# Fitting a helical minibinder to a DUF1330 protein

The site on this DUF1330 domain-containing protein from Gammaproteobacteria posed a mixed chemical problem. Its helical portion placed acidic, basic and neutral polar side chains close together, while the adjoining strands and loops offered aliphatic and aromatic groups. An 84-residue minibinder had to accommodate both kinds of surface.

Target sequence: MEQKTPAYFIFNVTIHDYEAIKPYQEKVSSTYKPYGGKALVLTNNFETIEGNPLQGHLVILQFEDIQQAHAWHGSKAYQEILPYREKASTTNAWLVEGIFTK

Starting binder: SDEEEARLREKNYDRFILAWSIIHELIDDGDKRGAKRLARKTRRFMRRVAREAKRRGSSKSTRKSLRQYKQFANDLTKILRRLQ

A model of the two together, with the target as the first chain:
């Protein structure tokens, strides 16, 4: 039985222009759904347990595997809307693999 | 103060943009009813904070908040019309 290792795109976004980011927010889900992407976390509300507070917005997208995550990020549809986020925010983005699942 | 108004504005803007993102997730998932519920809830919030801003007076910072909250409420009205 083939086991897939899920992949996670993690974004931490500080928004500077709330009007300018709207087109990205309107379209981004339609860009990752064809690649099996799912929004697991969309929040700006954090409880600090240890260390420095997390700030801004946190987004965690799950993909079936790392190949689909890369395919989404490099897709024409996503790349066309990416400038809206880049113009409107300061963002850090990380891509990591999960552990294997049953 | 202008600092207090700016902090309140940022908090309220964050709530709007998070809801905006989730509304569009729901639309793309075909959950029209869920998208409407969240849009209405968020519009009520935007209208409430607009009224509160109007009561605080007419400083330049407060007028900025009021204009933006009204625009966000209008954005939600447009979405609701499309979902009917």
């Amino acid at each position: 039985m083939e086991q897939k290792t899920p992949a996670y795109f993690i974004f931490n976004v500080t928004i500077h222009d709330y009007e300018a980011i709207k087109p990205y927010q309107e379209k981004v889900s339609s860009t990752y759904k064809p690649y099996g992407g799912k929004a697991l976390v969309l929040t700006n509300n954090f409880e600090t347990i240890e260390g420095n507070p997390l700030q801004g917005h946190l987004v965690i997208l799950q993909f079936e595997d790392i190949q689909q995550a890369h395919a989404w990020h490099g897709s024409k549809a996503y790349q066309e809307i990416l400038p809206y986020r880049e113009k409107a925010s300061t963002t850090n983005a990380w891509l990591v693999e999960g552990i294997f699942t049953k | 103060s202008d600092e207090e108004e700016a902090r309140l504005r940022e908090k309220n803007y964050d709530r709007f943009i998070l809801a905006w993102s989730i509304i569009h997730e729901l639309i793309d998932d075909g959950d029209k009813r869920g998208a409407k519920r969240l849009a209405r809830k968020t519009r009520r919030f935007m209208r409430r904070v607009a009224r509160e801003a109007k009561r605080r007076g007419s400083s330049k910072s407060t007028r900025k908040s009021l204009r933006q909250y009204k625009q966000f409420a209008n954005d939600l009205t447009k979405i609701l019309r499309r979902l009917q």

All structures and binding outcomes here came from prediction, and none was measured. Each round mutated the parent, meaning the best design so far. Residues belong to the binder unless identified as the target's.

## The middle of helix 1

Round 1 made I17Y, at an isoleucine lying against the target's I15, Y18, I21 and Q25. Predicted affinity rose, and the variant became the parent. Tyrosine kept those partners, reached target H57 and added a backbone hydrogen bond to target Q25, while W20 gained a hydrogen bond to target E26. The larger ring probably filled this patch more completely.

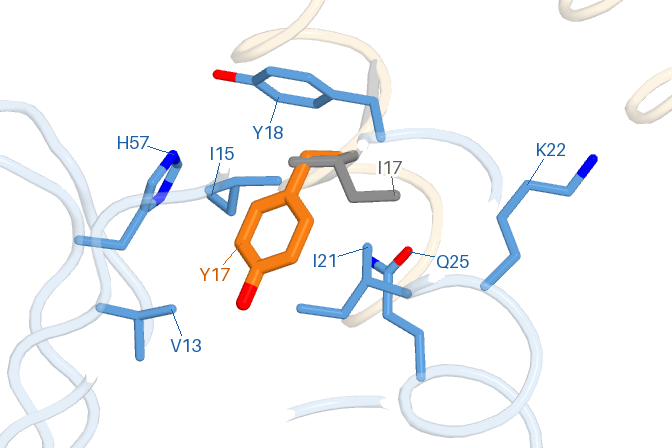
I17Y beside target I15, Y18, I21, Q25 and H57, with the old side chain gray, the new one orange and target residues blue. Here and below, any dashes link polar atoms that lie close in one sampled model; a bond that most other predictions lack is treated as absent in the text.

Round 2 combined L18V, W20R, S21A and D28K. On the target, L18 had touched L42, W20 had covered K22, Q25 and E26, and S21 and D28 had hydrogen-bonded to Q25 and S29, respectively. The modelled interface deteriorated sharply. Arginine put positive charge beside target K22, alanine lost serine's bond, and K28 made only glancing contact. Any of these could have contributed.

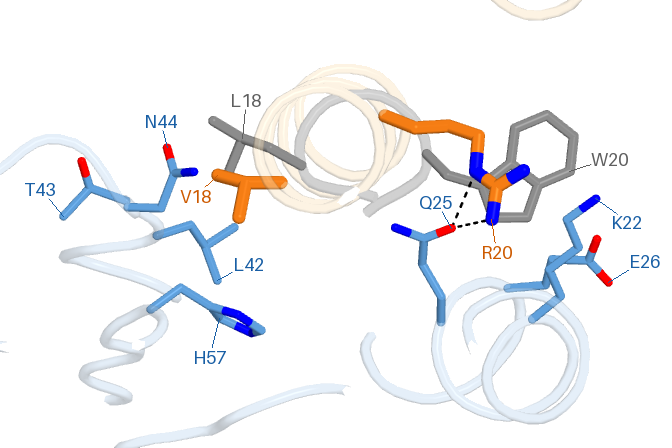
W20R and L18V with target K22, Q25, E26, L42 and H57.

## Helix 3 and the flanks of helix 1

Round 3 tried F72N, replacing a helix 3 ring that grazed the target's Y18 and E19. It was predicted to be strongly deleterious. Asparagine hydrogen-bonded to target K22, but the bonds from W20 to target E26 and Q68 to target E19 disappeared. The ring may have helped position its neighbors.

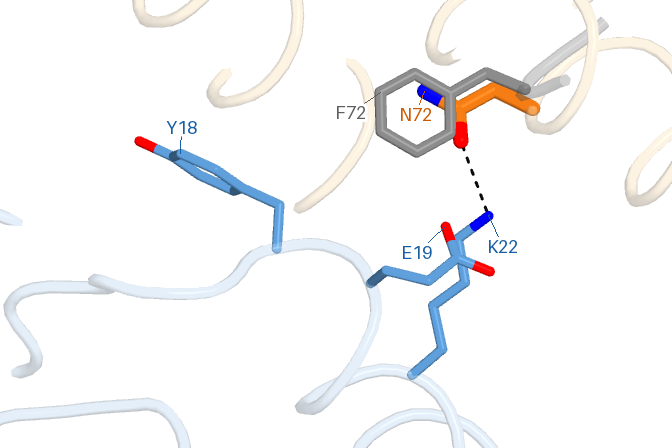
F72N near target Y18, E19 and K22.

Round 4 paired E10Q with E25M. E10 had skimmed target Y18, whereas E25 had hydrogen-bonded to target S29 and Y32 and formed a salt bridge with target K33. The pair outperformed the parent in silico and was carried forward. Q10 stayed peripheral, and M25 settled against target A39. Shedding charges that are costly to desolvate may have helped, though neither mutation was tested alone.

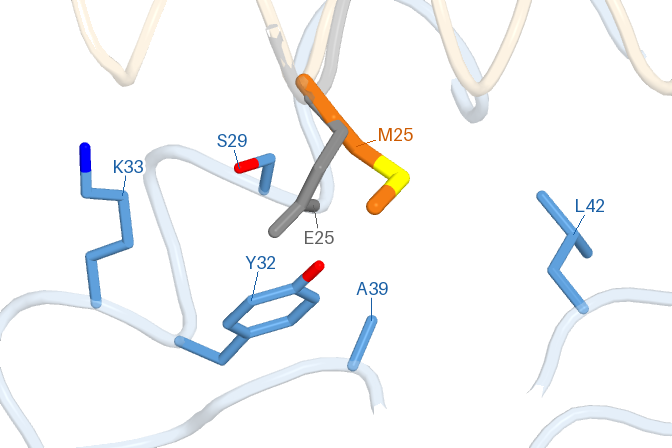
E25M among target S29, Y32, K33, A39 and L42.

Round 5 introduced D14I, D28P, F72Y and D75T. D14 had hydrogen-bonded to the target's Y18, N44 and H57, and D28 to its S29, S30 and K33. F72 had made little contact, and D75 had paired with target K22. Predicted affinity fell steeply, and the binder could not be placed reliably. Removing polar partners and putting proline in a helix were both plausible causes.

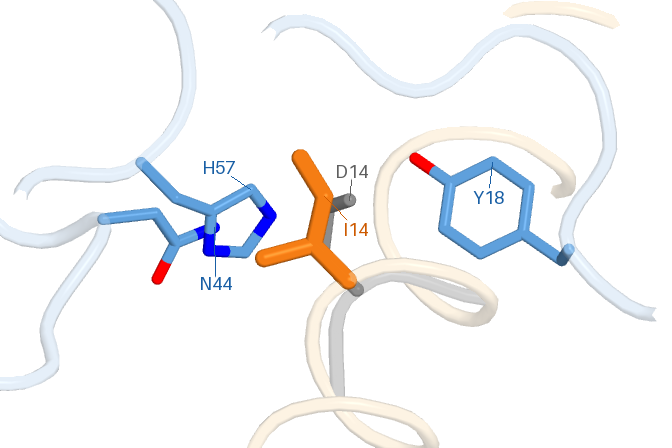
D14I, laid onto the parent's pose, with target Y18, N44 and H57.

## The strand-facing patch and the charged rim

Round 6 tested F16H, L18F, S21Q and D28L. F16 had rested on target K22 and L18 on target L42, T43 and H57, while S21 and D28 had bonded to the target's helical surface. The set was computed to be unfavorable. F18 and Q21 widened their contacts, but H16 scarcely reached target K22 and L28 lacked aspartate's hydrogen bonds. Extra packing apparently did not repay the losses.

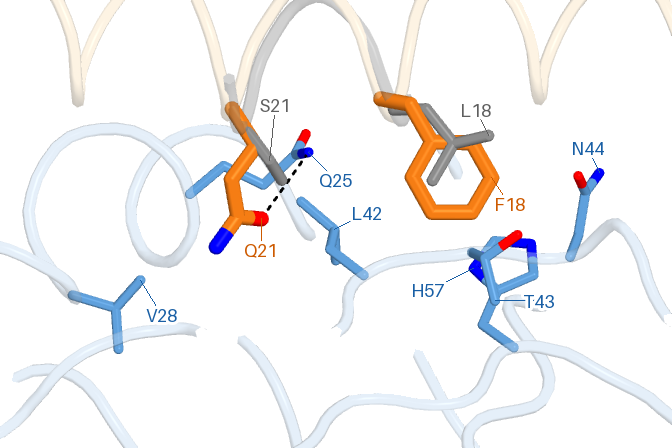
L18F and S21Q with target Q25, L42, T43, N44 and H57.

In round 7, L18W, H24R, M25S and D75E replaced residues whose target partners included L42, E26, A39 and K22, respectively. The variant underperformed badly in silico. No dependable binding geometry emerged, so crowding by tryptophan remained only a guess.

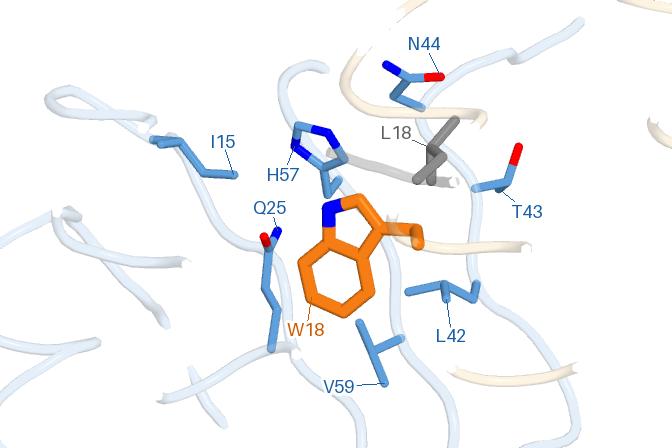
L18W with target I15, L42, T43, H57 and V59.

Round 8 brought together Y13F, D29Q, Q68D and D75M. Y13 had leaned on target Y18, Q68 had hydrogen-bonded to target E19, and D29 and D75 had formed salt bridges with target K33 and K22. The modelled interface deteriorated greatly. F13 kept its contact, but both bridges vanished and D68 disengaged, perhaps repelled by target E19. Poorer charge matching was the likely cost.

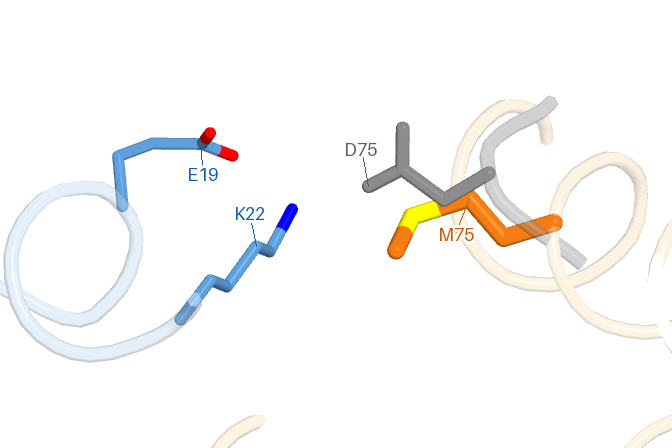
D75M beside target E19 and K22.

## Around the target's Y18 and H57

Round 9 made D14A, F16T, Y17R and D75F. D14 and Y17 had both engaged target Y18 and H57, while F16 and D75 had met target K22. The combination was predicted to be highly deleterious, and the binder's placement became uncertain. It may have suffered from losing two carboxylates while directing a charge toward the target's isoleucines.

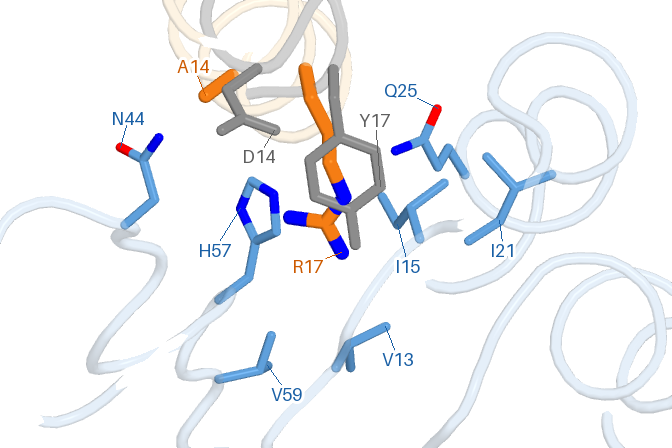
Y17R and D14A with target I15, I21, Q25, N44 and H57.

Round 10 tested Y17V alone, where tyrosine had spanned target I15, Y18, I21, Q25 and H57. Predicted affinity fell. Valine kept the backbone bond but packed against only target I15 and Y18, suggesting that reach mattered beyond simple hydrophobicity.

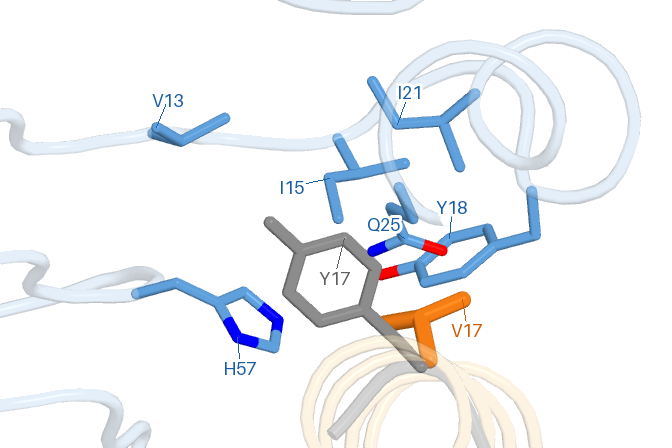
Y17V among target I15, Y18, I21, Q25 and H57.

## Helix 3 and supporting contacts on helix 1

Round 11 applied F72N to the current parent, whose ring still only brushed target Y18 and E19. The mutation was computed to be very unfavorable. N72 hardly met the target, and L18 lost contact with target H57, again suggesting an indirect effect.

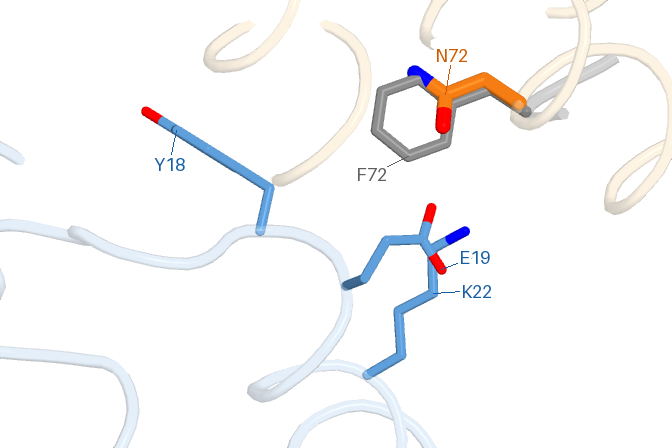
F72N with target Y18, E19 and K22.

Round 12 combined I22R, F72N, N74K and I79V. I22 had lightly touched target L42, F72 had grazed target Y18 and E19, and the other two had no lasting target partners. The modelled interface improved, and all four passed into the parent. R22 lay against target L42, N72 hydrogen-bonded to target K22, and M25 left target A39. That same N72 bond had formed in round 3, so the accompanying mutations probably mattered, although the contacts did not explain the reversal.

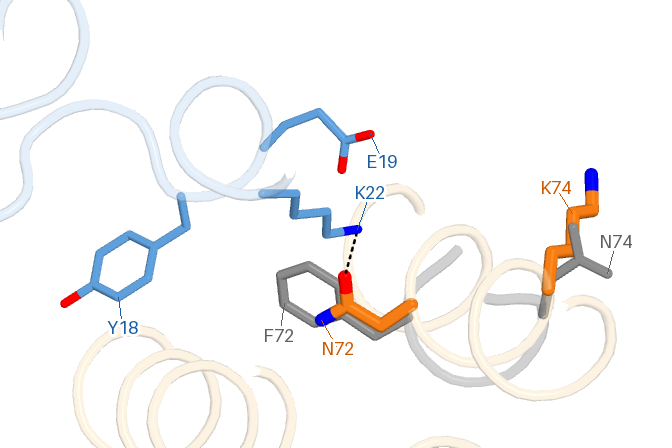
F72N and N74K with target Y18, E19 and K22.

Round 13 used Y13T and L18S to shorten side chains that had covered target Y18 and target L42, T43 and H57, respectively. Predicted affinity fell a long way. T13 retained its partner, but S18 made only faint contact, and W20 and Q68 lost hydrogen bonds. Serine was probably too small and polar for this patch.

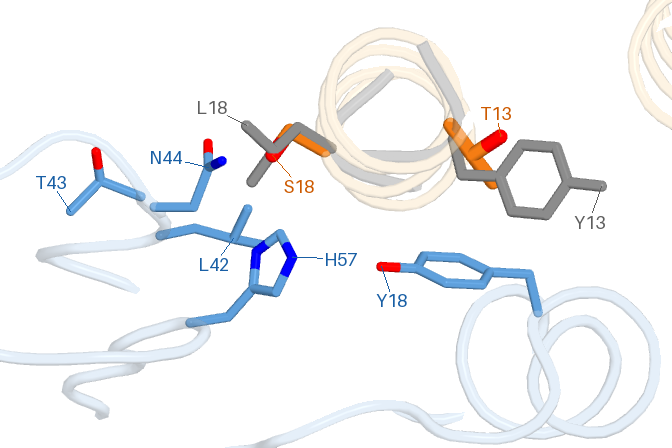
L18S and Y13T with target Y18, L42, T43, N44 and H57.

Round 14 made N72Q, adding one methylene to the amide bonded to target K22. This underperformed the parent by a wide margin in silico. Glutamine found no stable target partner, and Q68 lost its bond to target E19. In this background, amide placement appeared to be critical.

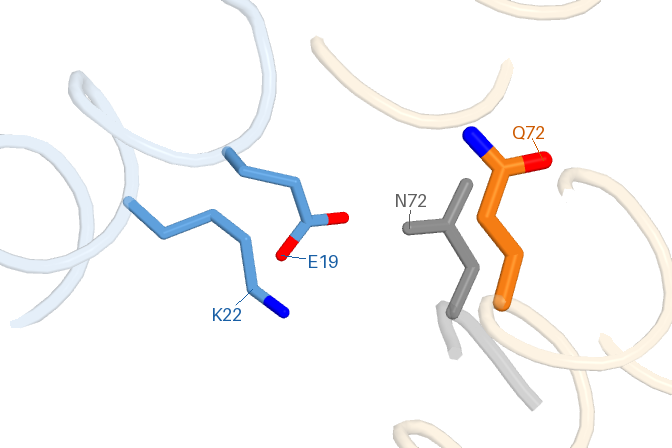
N72Q near target E19 and K22.

In round 15, F16S and Q68N altered the ring against target K22 and the amide bonded to target E19. The pair was predicted to be deleterious. S16 lost contact and N68 only grazed its partner, presumably because both were too short.

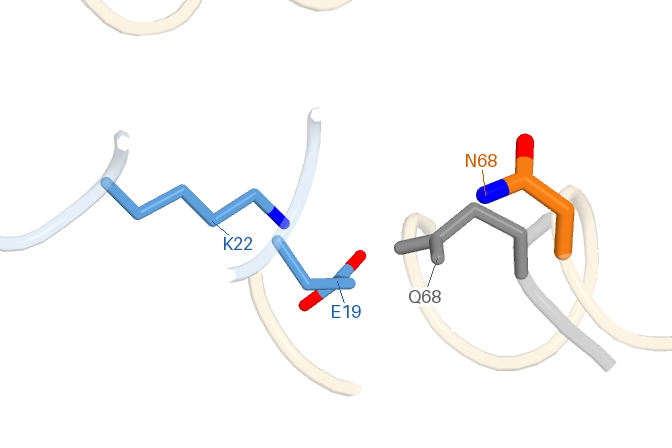
Q68N near target E19 and K22.

## The aromatic face of helix 1

Round 16 introduced D14N, Y17V, W20Y and H24F. D14 and Y17 had shared the patch around target Y18 and H57, while W20 and H24 had touched target E26. The modelled interface deteriorated severely. Y20 and F24 preserved their predecessors' contacts, but N14 lost the bonds to target Y18 and H57, and V17 lost most of its packing. Positions 14 and 17 were therefore the likelier causes.

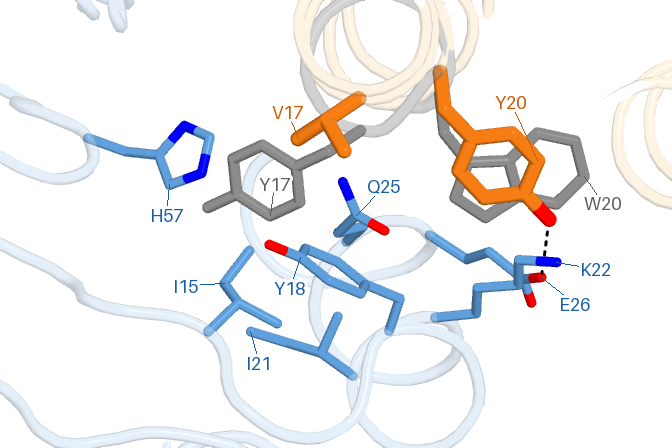
Y17V and W20Y with target I15, Y18, K22, Q25, E26 and H57.

Round 17 isolated Y17V in this parent, removing the ring that lay across target I15, Y18, I21, Q25 and H57. It was computed to be strongly unfavorable. Valine lost target I21 and Q25, and both D14 and W20 gave up a hydrogen bond. Tyrosine seemed to support its neighbors as well as fill space.

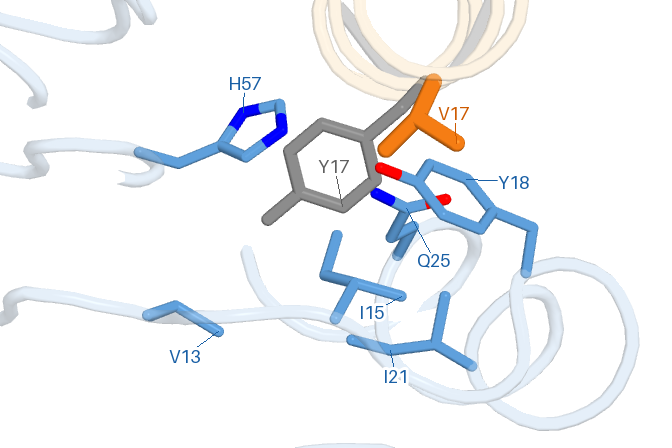
Y17V with target I15, Y18, I21, Q25 and H57.

## What the target wants from a binder

The best design came from round 12 and far outperformed the start in silico, with a confidently predicted interface. It carried E10Q, I17Y, I22R, E25M, F72N, N74K and I79V.

Final binder: SDEEEARLRQKNYDRFYLAWSRIHMLIDDGDKRGAKRLARKTRRFMRRVAREAKRRGSSKSTRKSLRQYKQNAKDLTKVLRRLQ

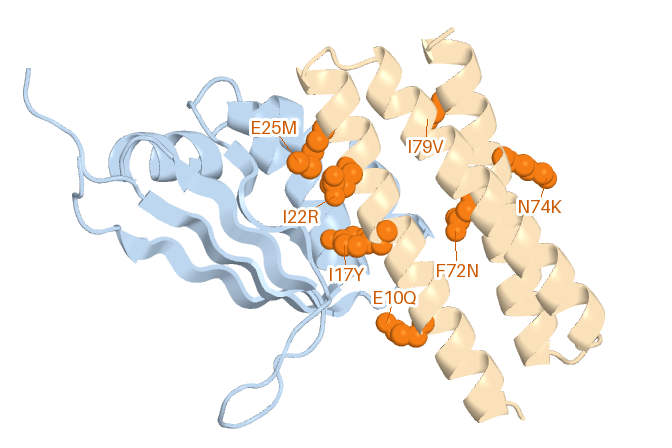
The whole final complex, with the target pale blue, the binder pale orange and side chains that differ from the start as orange spheres.

The predictions favored an interface carried by helix 1. The clearest preference was tyrosine at position 17, reaching from the target's isoleucines to its H57. Evidence from combined mutations also supported a hydrogen-bonding aspartate at 14, a medium-sized hydrophobe such as leucine at 18, and aromatic rings at 16 and 20 against target K22.

Around that center, the models favored D28 for hydrogen bonds, D29 and D75 opposite the target's lysines, and Q68 to reach target E19. Asparagine at 72 was favored only alongside R22, K74 and V79. The predictions argued against shrinking the central side chains, placing like charges near target E19 or K22, and giving up the aspartates' polar bonds for extra packing.